The target is a lipid/polyisoprenoid-binding YceI-like domain-containing protein from Comamonas.

Target sequence: MQKAVCSLATLLATLCATAAHATSWELKPGGDNRLEFTATFEQTPITGVFKDFRVRFEFDPQKPDSNRLNVRIRISSADMANPDINQAIAGKDWFDFVRYPEAVFDAREILDAPGAAGYLARGTLLLKGLRQPLVLPFSWKPEERRMEGEFVTHRSIFNIGTGEWKSSNAVGDAVTVRFRVQLRELP

Starting binder: MKKKKKESKKEIKERLRKPLRKILKILRRMLKRAKKGGNKEAIQIIKQAMFILFALMMIIDAEE

Predicted complex (target, then binder):
Amino acid sequence: MQKAVCSLATLLATLCATAAHATSWELKPGGDNRLEFTATFEQTPITGVFKDFRVRFEFDPQKPDSNRLNVRIRISSADMANPDINQAIAGKDWFDFVRYPEAVFDAREILDAPGAAGYLARGTLLLKGLRQPLVLPFSWKPEERRMEGEFVTHRSIFNIGTGEWKSSNAVGDAVTVRFRVQLRELP
Amino acid sequence: MKKKKKESKKEIKERLRKPLRKILKILRRMLKRAKKGGNKEAIQIIKQAMFILFALMMIIDAEE
Repeated sequence: MQKAVCSLATLLATLCATAAHATSWELKPGGDNRLEFTATFEQTPITGVFKDFRVRFEFDPQKPDSNRLNVRIRISSADMANPDINQAIAGKDWFDFVRYPEAVFDAREILDAPGAAGYLARGTLLLKGLRQPLVLPFSWKPEERRMEGEFVTHRSIFNIGTGEWKSSNAVGDAVTVRFRVQLRELP
Repeated sequence: MKKKKKESKKEIKERLRKPLRKILKILRRMLKRAKKGGNKEAIQIIKQAMFILFALMMIIDAEE
């Protein structure tokens, strides 16, 4: 009886170890990936995308201290579907690509979102040299390998749109960021 | 005070921006009217015109 109990416990432990699911993920190249930002010009939406970004996602509900969501954005990949606007946002009044080529969101705390199914990534956004706290709501569907999220930020707290653009009369202060990505397993 | 001053870059930019702001006011009124009337095609055309105006204002502000 004691040896049968030990053998069953060893078998169950082995099965649990071999049934472990992936907890490390990265952006799938060529997947259905989009990182979109929307501001307003004279109360009319103006939308751009960042075409080049990377995602690292570590998520195990049983190991919360190991959880991480890291997003790195090449800011020069911004595309507002107009070459003159794309050139202008490279400048110091806007993103200042030369000085600040990358934005980074880094979160080491992932919480269950209240109510609806989803998560909150509590972290910081580094953008145009300014670091701001950010709580990023997102959904994670591991069977579809899909992550989606949306949040609102403000261009003024990052000094984006200065000089003649500092006032929110022409370009609104609120910027909605929306993303959907497909991830792939890391070994 | 008979001498004419050379126009600064800032003054040139403002002289270019004034007519664009006038056009913007007209487009905003047209957009409000089109929305009230439910004219979806007019709304989209006016929004495209405003986006072009935004691009032009950014060009003027950026250089020269």

Every structure and binding outcome here comes from computation, and none from experiment.

Q: Would the binder's p.Ala55Thr variant outcompete the starting design for the target?

A: No, it is predicted to lose. Ala55, in the binder's second helix, rests against target Ile85, and with threonine there the binder has no reliable modelled position. The larger, branched side chain may crowd a close fit.

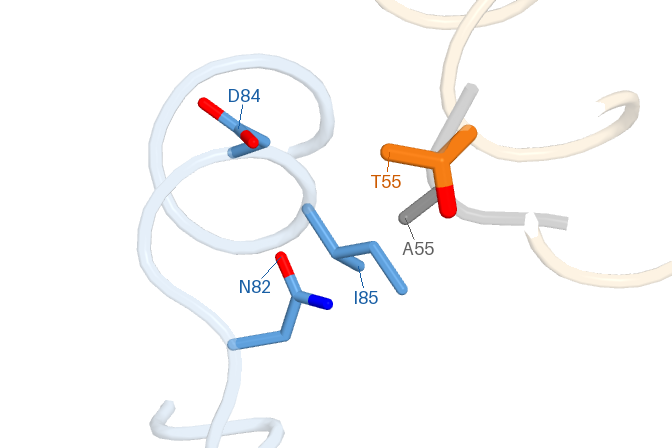
Close-up of p.Ala55Thr near target Asn82, Asp84 and Ile85, with the old side chain gray, the new one orange and target residues blue. Each close-up shows one of several predicted models, with close polar atoms joined by dashes; a bond that most other predictions lack is treated as absent in the text.

Q: If the binder carried p.Arg28Lys, p.Phe51Asn, p.Phe54Leu and p.Met57Leu, would it lose grip on the target?

A: Yes, its predicted grip loosens greatly, and its placement becomes uncertain. In the starting design, Arg28 on the first helix forms a salt bridge with target Glu42. The other three, on the second helix, cover a hydrophobic patch that includes target Phe41, Ile46, Ile85 and Trp165. Removing both aromatic rings may leave that patch poorly filled, though no single mutation can be blamed.

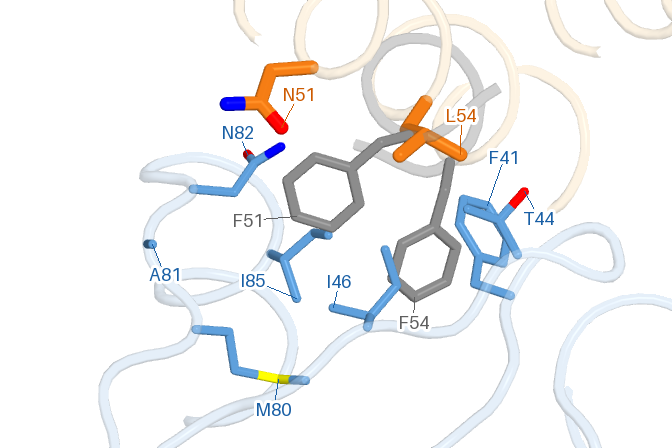
Close-up of p.Phe54Leu and p.Phe51Asn with target Phe41, Ile46, Asn82 and Ile85.

Q: Does p.Leu24Met bring about stronger binding?

A: No, predicted binding weakens sharply. Leu24, on the first helix, sits against target Phe41 and Glu42. Methionine is also hydrophobic, yet it yields no dependable complex, which suggests that shape matters here.

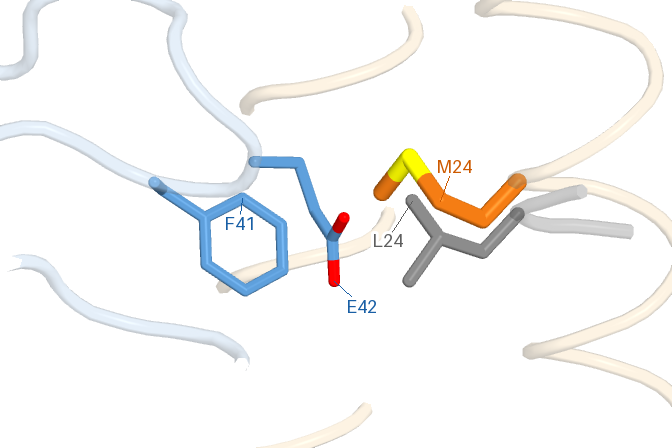
Close-up of p.Leu24Met beside target Phe41 and Glu42.

Q: With p.Arg17Ser, p.Arg28His, p.Lys47Asn and p.Met50Ala, does the binder hold on as well as before?

A: No, it is expected to hold less well. Ser17 loses the arginine's contact with target Glu164, and His28 trades the salt bridge to target Glu42 for a hydrogen bond to its backbone. Asn47 and Ala50 both touch target Thr44, with Asn47 also reaching Pro45. Losing positive charges near the glutamates may be the cost, though the step doesn't isolate it.

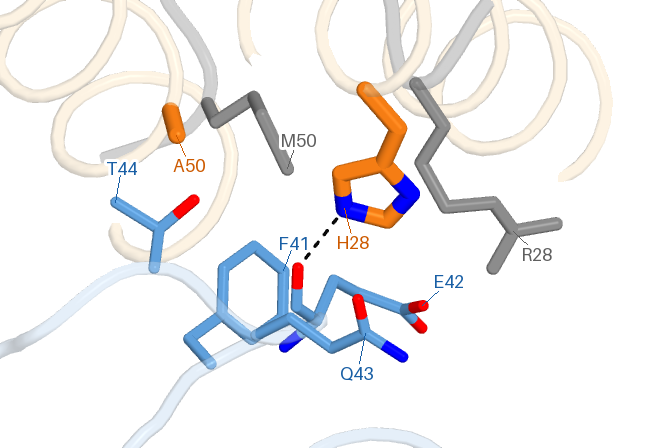
Close-up of p.Arg28His and p.Met50Ala with target Phe41, Glu42, Gln43 and Thr44.

Q: Is the version with p.Arg17His, p.Arg28Tyr, p.Phe51Val and p.Phe54Tyr a better binder?

A: No, it is predicted to be far poorer, with no trustworthy placement. Both arginines facing target glutamates are gone, and position 51 shrinks. Position 54 gains a polar hydroxyl where phenylalanine lay among target Phe41, Ile46, Ile85, Trp165 and Val171. Any of these could contribute.

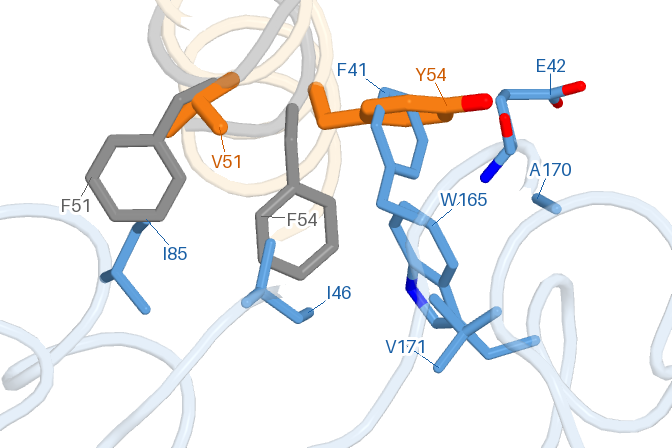
Close-up of p.Phe54Tyr and p.Phe51Val, laid onto the earlier design's pose, with target Phe41, Ile46, Ile85 and Trp165.

Q: Is this binder improved by p.Leu24His?

A: It appears not; predicted binding is much worse, and the model cannot settle on a complex. A polar ring replaces the leucine against target Phe41. With methionine also faring badly, this spot seems to favor leucine's compact, nonpolar shape.

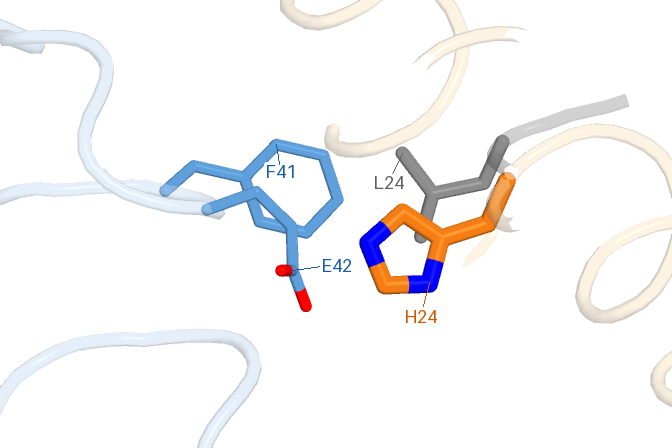
Close-up of p.Leu24His beside target Phe41 and Glu42.

Q: Would a variant with p.Arg17Gln, p.Leu24Ile, p.Met50Gln and p.Met58Leu outcompete the current lead, still the starting design?

A: No, it is predicted to lose heavily, and its docking is unclear. The mutations remove the charge near target Glu164, make position 50 polar at the interface's edge and reshape two hydrophobic contacts. Leu24's sensitivity makes p.Leu24Ile a suspect, but the effects can't be separated.

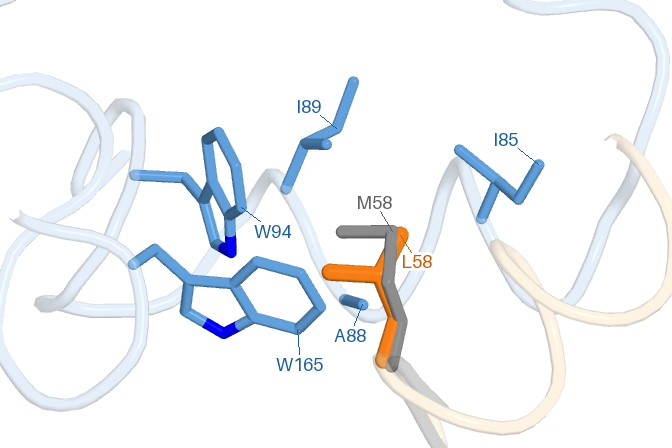
Close-up of p.Met58Leu with target Ile85, Ala88, Trp94 and Trp165.

Q: If p.Met58Leu were made alone, would the binder lose grip?

A: No, its predicted grip tightens, and this becomes the current lead. Leu58, on the second helix, meets the same target residues as methionine: Ile85, Ala88, Trp94 and Trp165. The contacts therefore don't explain the gain, though a less flexible side chain may settle into this hydrophobic pocket more cheaply. The previous step's loss probably involves its other mutations.

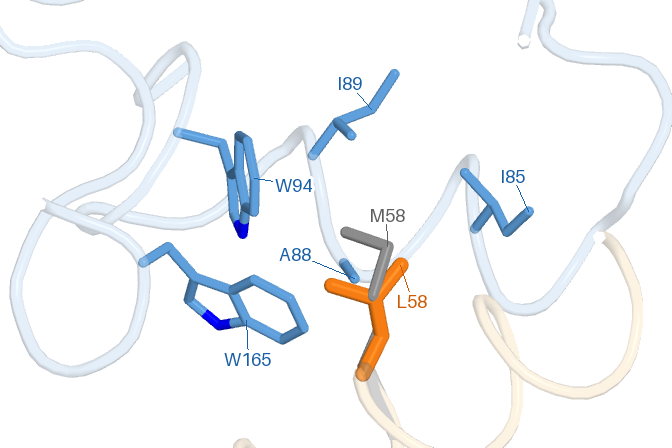
Close-up of p.Met58Leu among target Ile85, Ala88, Ile89, Trp94 and Trp165.

Q: Do p.Arg28Tyr, p.Leu31Asn, p.Lys47Arg and p.Leu53Tyr bring about stronger binding than the current lead's?

A: No, computed binding weakens greatly, leaving the binder's position in doubt. Tyrosine cannot replace Arg28's salt bridge to target Glu42, while arginine keeps Lys47's charge by target Thr44. Leu31 only grazes the target and Leu53 has no lasting contact, so changing them might instead disturb how the binder's helices fit together.

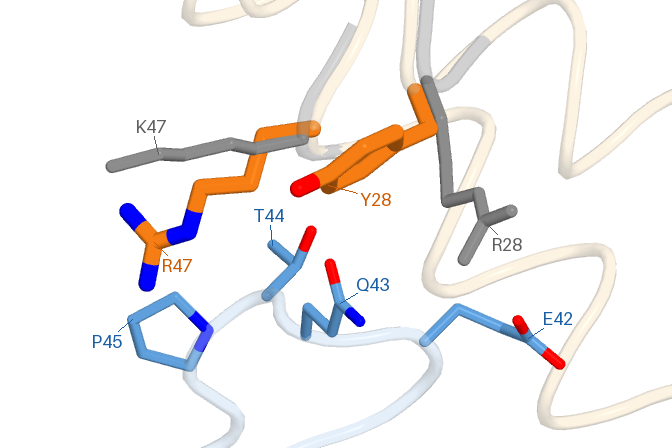
Close-up of p.Arg28Tyr and p.Lys47Arg, laid onto the earlier design's pose, with target Glu42, Gln43, Thr44 and Pro45.

Q: With p.Lys3Gly, p.Ser8Glu and p.Phe51Ile, does the binder still hold on as well?

A: No, its modelled hold is weaker. Positions 3 and 8 lie in a binder loop and stay off the target. Ile51 keeps target Ile46 but gives up the phenylalanine's reach to Asn82 and Ile85. That is the visible loss, although the loop mutations could also matter.

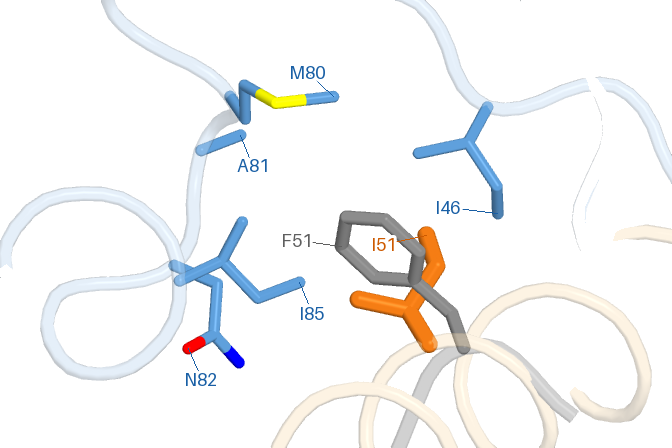
Close-up of p.Phe51Ile with target Ile46, Asn82 and Ile85.

Q: Is the version with p.Phe51Ile, p.Ala55Gly and p.Asp61Ala a better binder than the current lead?

A: Yes, it is predicted to be better, and all three mutations carry forward. Ile51 again touches only target Ile46, so its shorter reach is tolerable in this company. Gly55 just brushes target Asn82, Asp84 and Ile85. Ala61 gives up a hydrogen bond to target Trp165 but lies against that residue and Glu164, and it removes a negative charge near target Asp93. Relief of that repulsion is a plausible, unisolated benefit.

Elsewhere, binder Met50 gains contact with target Glu42, and Ile59 with target Gln87. Met57 leaves target Trp165, and both interface arginines lose their close packing on the glutamates while remaining paired by charge.

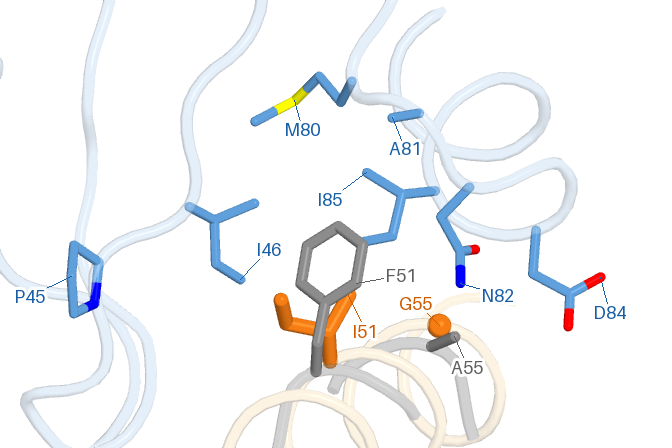
Close-up of p.Phe51Ile and p.Ala55Gly with target Ile46, Asn82, Asp84 and Ile85.

Q: Is this binder improved by p.Leu58Ile?

A: It appears not; predicted binding worsens. Ile58 keeps target Ile85, Ala88 and Trp165 but loses Trp94. Binder Phe54 picks up that tryptophan and Ile59 reaches target Ala88, evidently without compensating. Branching nearer the backbone probably fills this pocket less well.

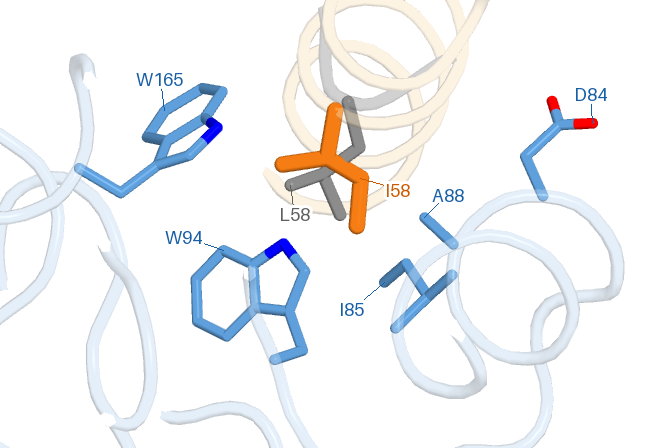
Close-up of p.Leu58Ile with target Ile85, Ala88, Trp94 and Trp165.

Q: Would a variant with p.Arg17Phe, p.Leu58Phe and p.Ile59Gln outcompete the current lead?

A: No, it is predicted to lose by a wide margin. Phe17 drops the salt bridge to target Glu164, though binder Lys13 takes it over. Phe58 exchanges target Ala88 for Phe41, and Gln59 leaves target Gln87 and only skims Asp84.

Binder Arg21 gains contact with target Glu42, but the Arg28 salt bridge disappears, as do Leu24's contact with target Phe41 and Lys47's with target Thr44. Such scattered losses suggest a shifted binder, perhaps pushed by the bulky ring at 58.

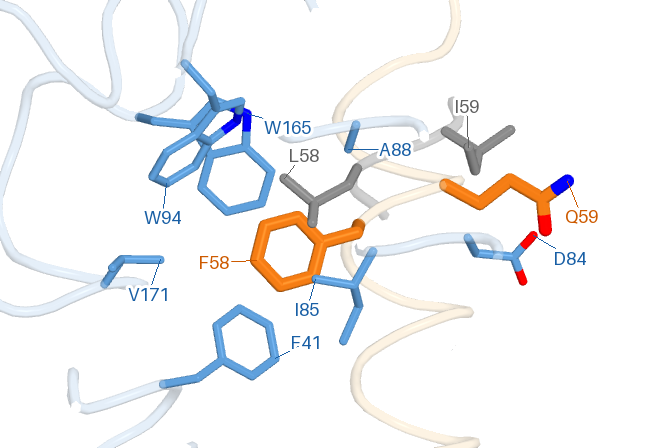
Close-up of p.Leu58Phe and p.Ile59Gln with target Phe41, Asp84, Ala88, Trp94 and Trp165.

Q: If the binder carried p.Lys9Ile, p.Lys47Gln, p.Leu56Arg and p.Ile59Val, would it lose grip?

A: No, its computed grip tightens, making it the current lead. Leu56 only grazed target Asp84, whereas Arg56 lies against it and forms a salt bridge. Val59 keeps target Asp84 but loses Gln87. Gln47 stays on target Thr44, which binder Ile51 now also reaches, and position 9 remains off the interface. The new charge pair is an appealing explanation, but it is not tested alone.

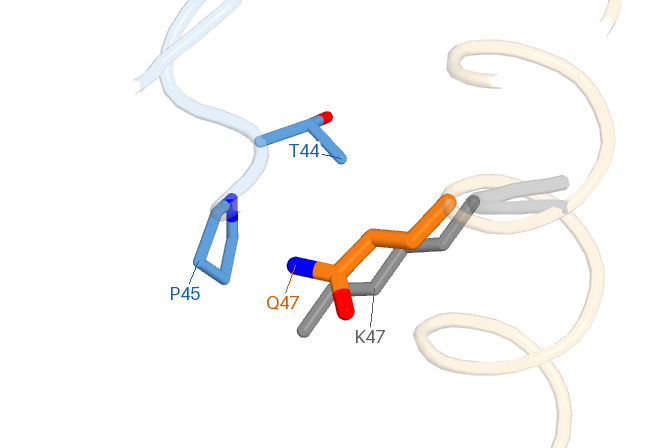
Close-up of p.Lys47Gln with target Thr44 and Pro45.

Q: Does p.Lys2Glu bring about stronger binding?

A: No; predicted binding roughly matches the current lead, which stays. This loop position has no lasting target contact with either charge, which probably explains the indifference.

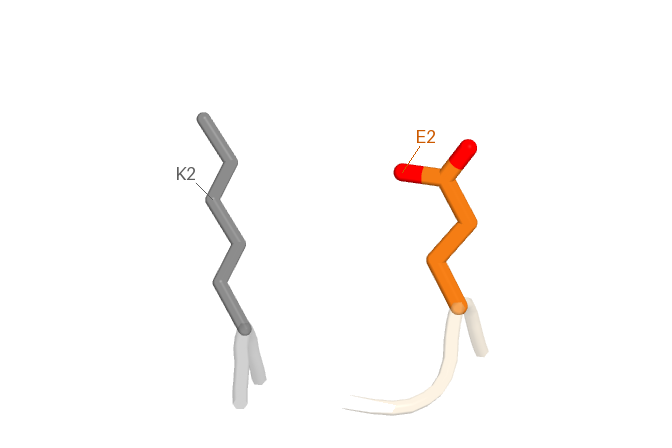
Close-up of p.Lys2Glu, with the old binder laid onto the new pose and no target residue close enough to draw.

Q: Does the p.Ile45Ala variant still hold onto the target as well as before?

A: Yes, about as well in the prediction, and the current lead is retained. Position 45 is on the second helix, but neither side chain engages the target steadily.

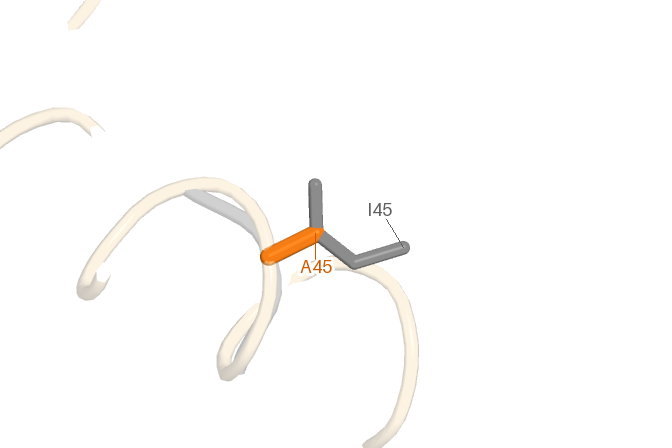
Close-up of p.Ile45Ala, with no target residue near enough to draw.

The best design overall carries p.Lys9Ile, p.Lys47Gln, p.Phe51Ile, p.Ala55Gly, p.Leu56Arg, p.Met58Leu, p.Ile59Val and p.Asp61Ala. It is predicted to bind far better than the start, with a confidently modelled interface.

Final binder: MKKKKKESIKEIKERLRKPLRKILKILRRMLKRAKKGGNKEAIQIIQQAMIILFGRMLVIAAEE

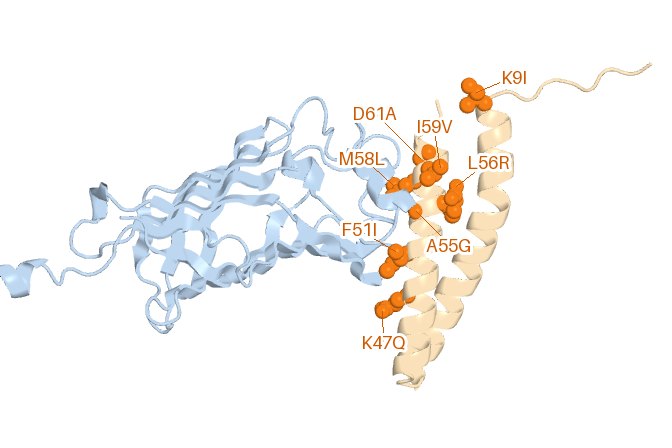
The whole final complex, with the target pale blue, the binder pale orange and side chains that differ from the start as orange spheres.

The predictions favor a closely fitted hydrophobic core. Binder Phe54 spans target Phe41, Ile46, Ile85, Trp94, Trp165 and Val171, though it is only ever changed alongside other residues. Leu24, Met50 and Met57 help cover target Phe41, and Ile51 meets target Thr44 and Ile46. The clearest single-mutation preferences are leucine at 24, over methionine or histidine, and leucine at 58, over methionine or isoleucine.

Around that core, the favored design answers the target's acids with arginines: Arg17 for Glu164, Arg28 for Glu42 and Arg56 for Asp84. It has Gln47 by target Thr44, Val59 by target Asp84, a tiny residue at 55 and a small, neutral one at 61. The predictions argue against added bulk at 55 and, less directly because the mutations come in groups, against a ring at 58, an acid at 61 or giving up Arg17 and Arg28.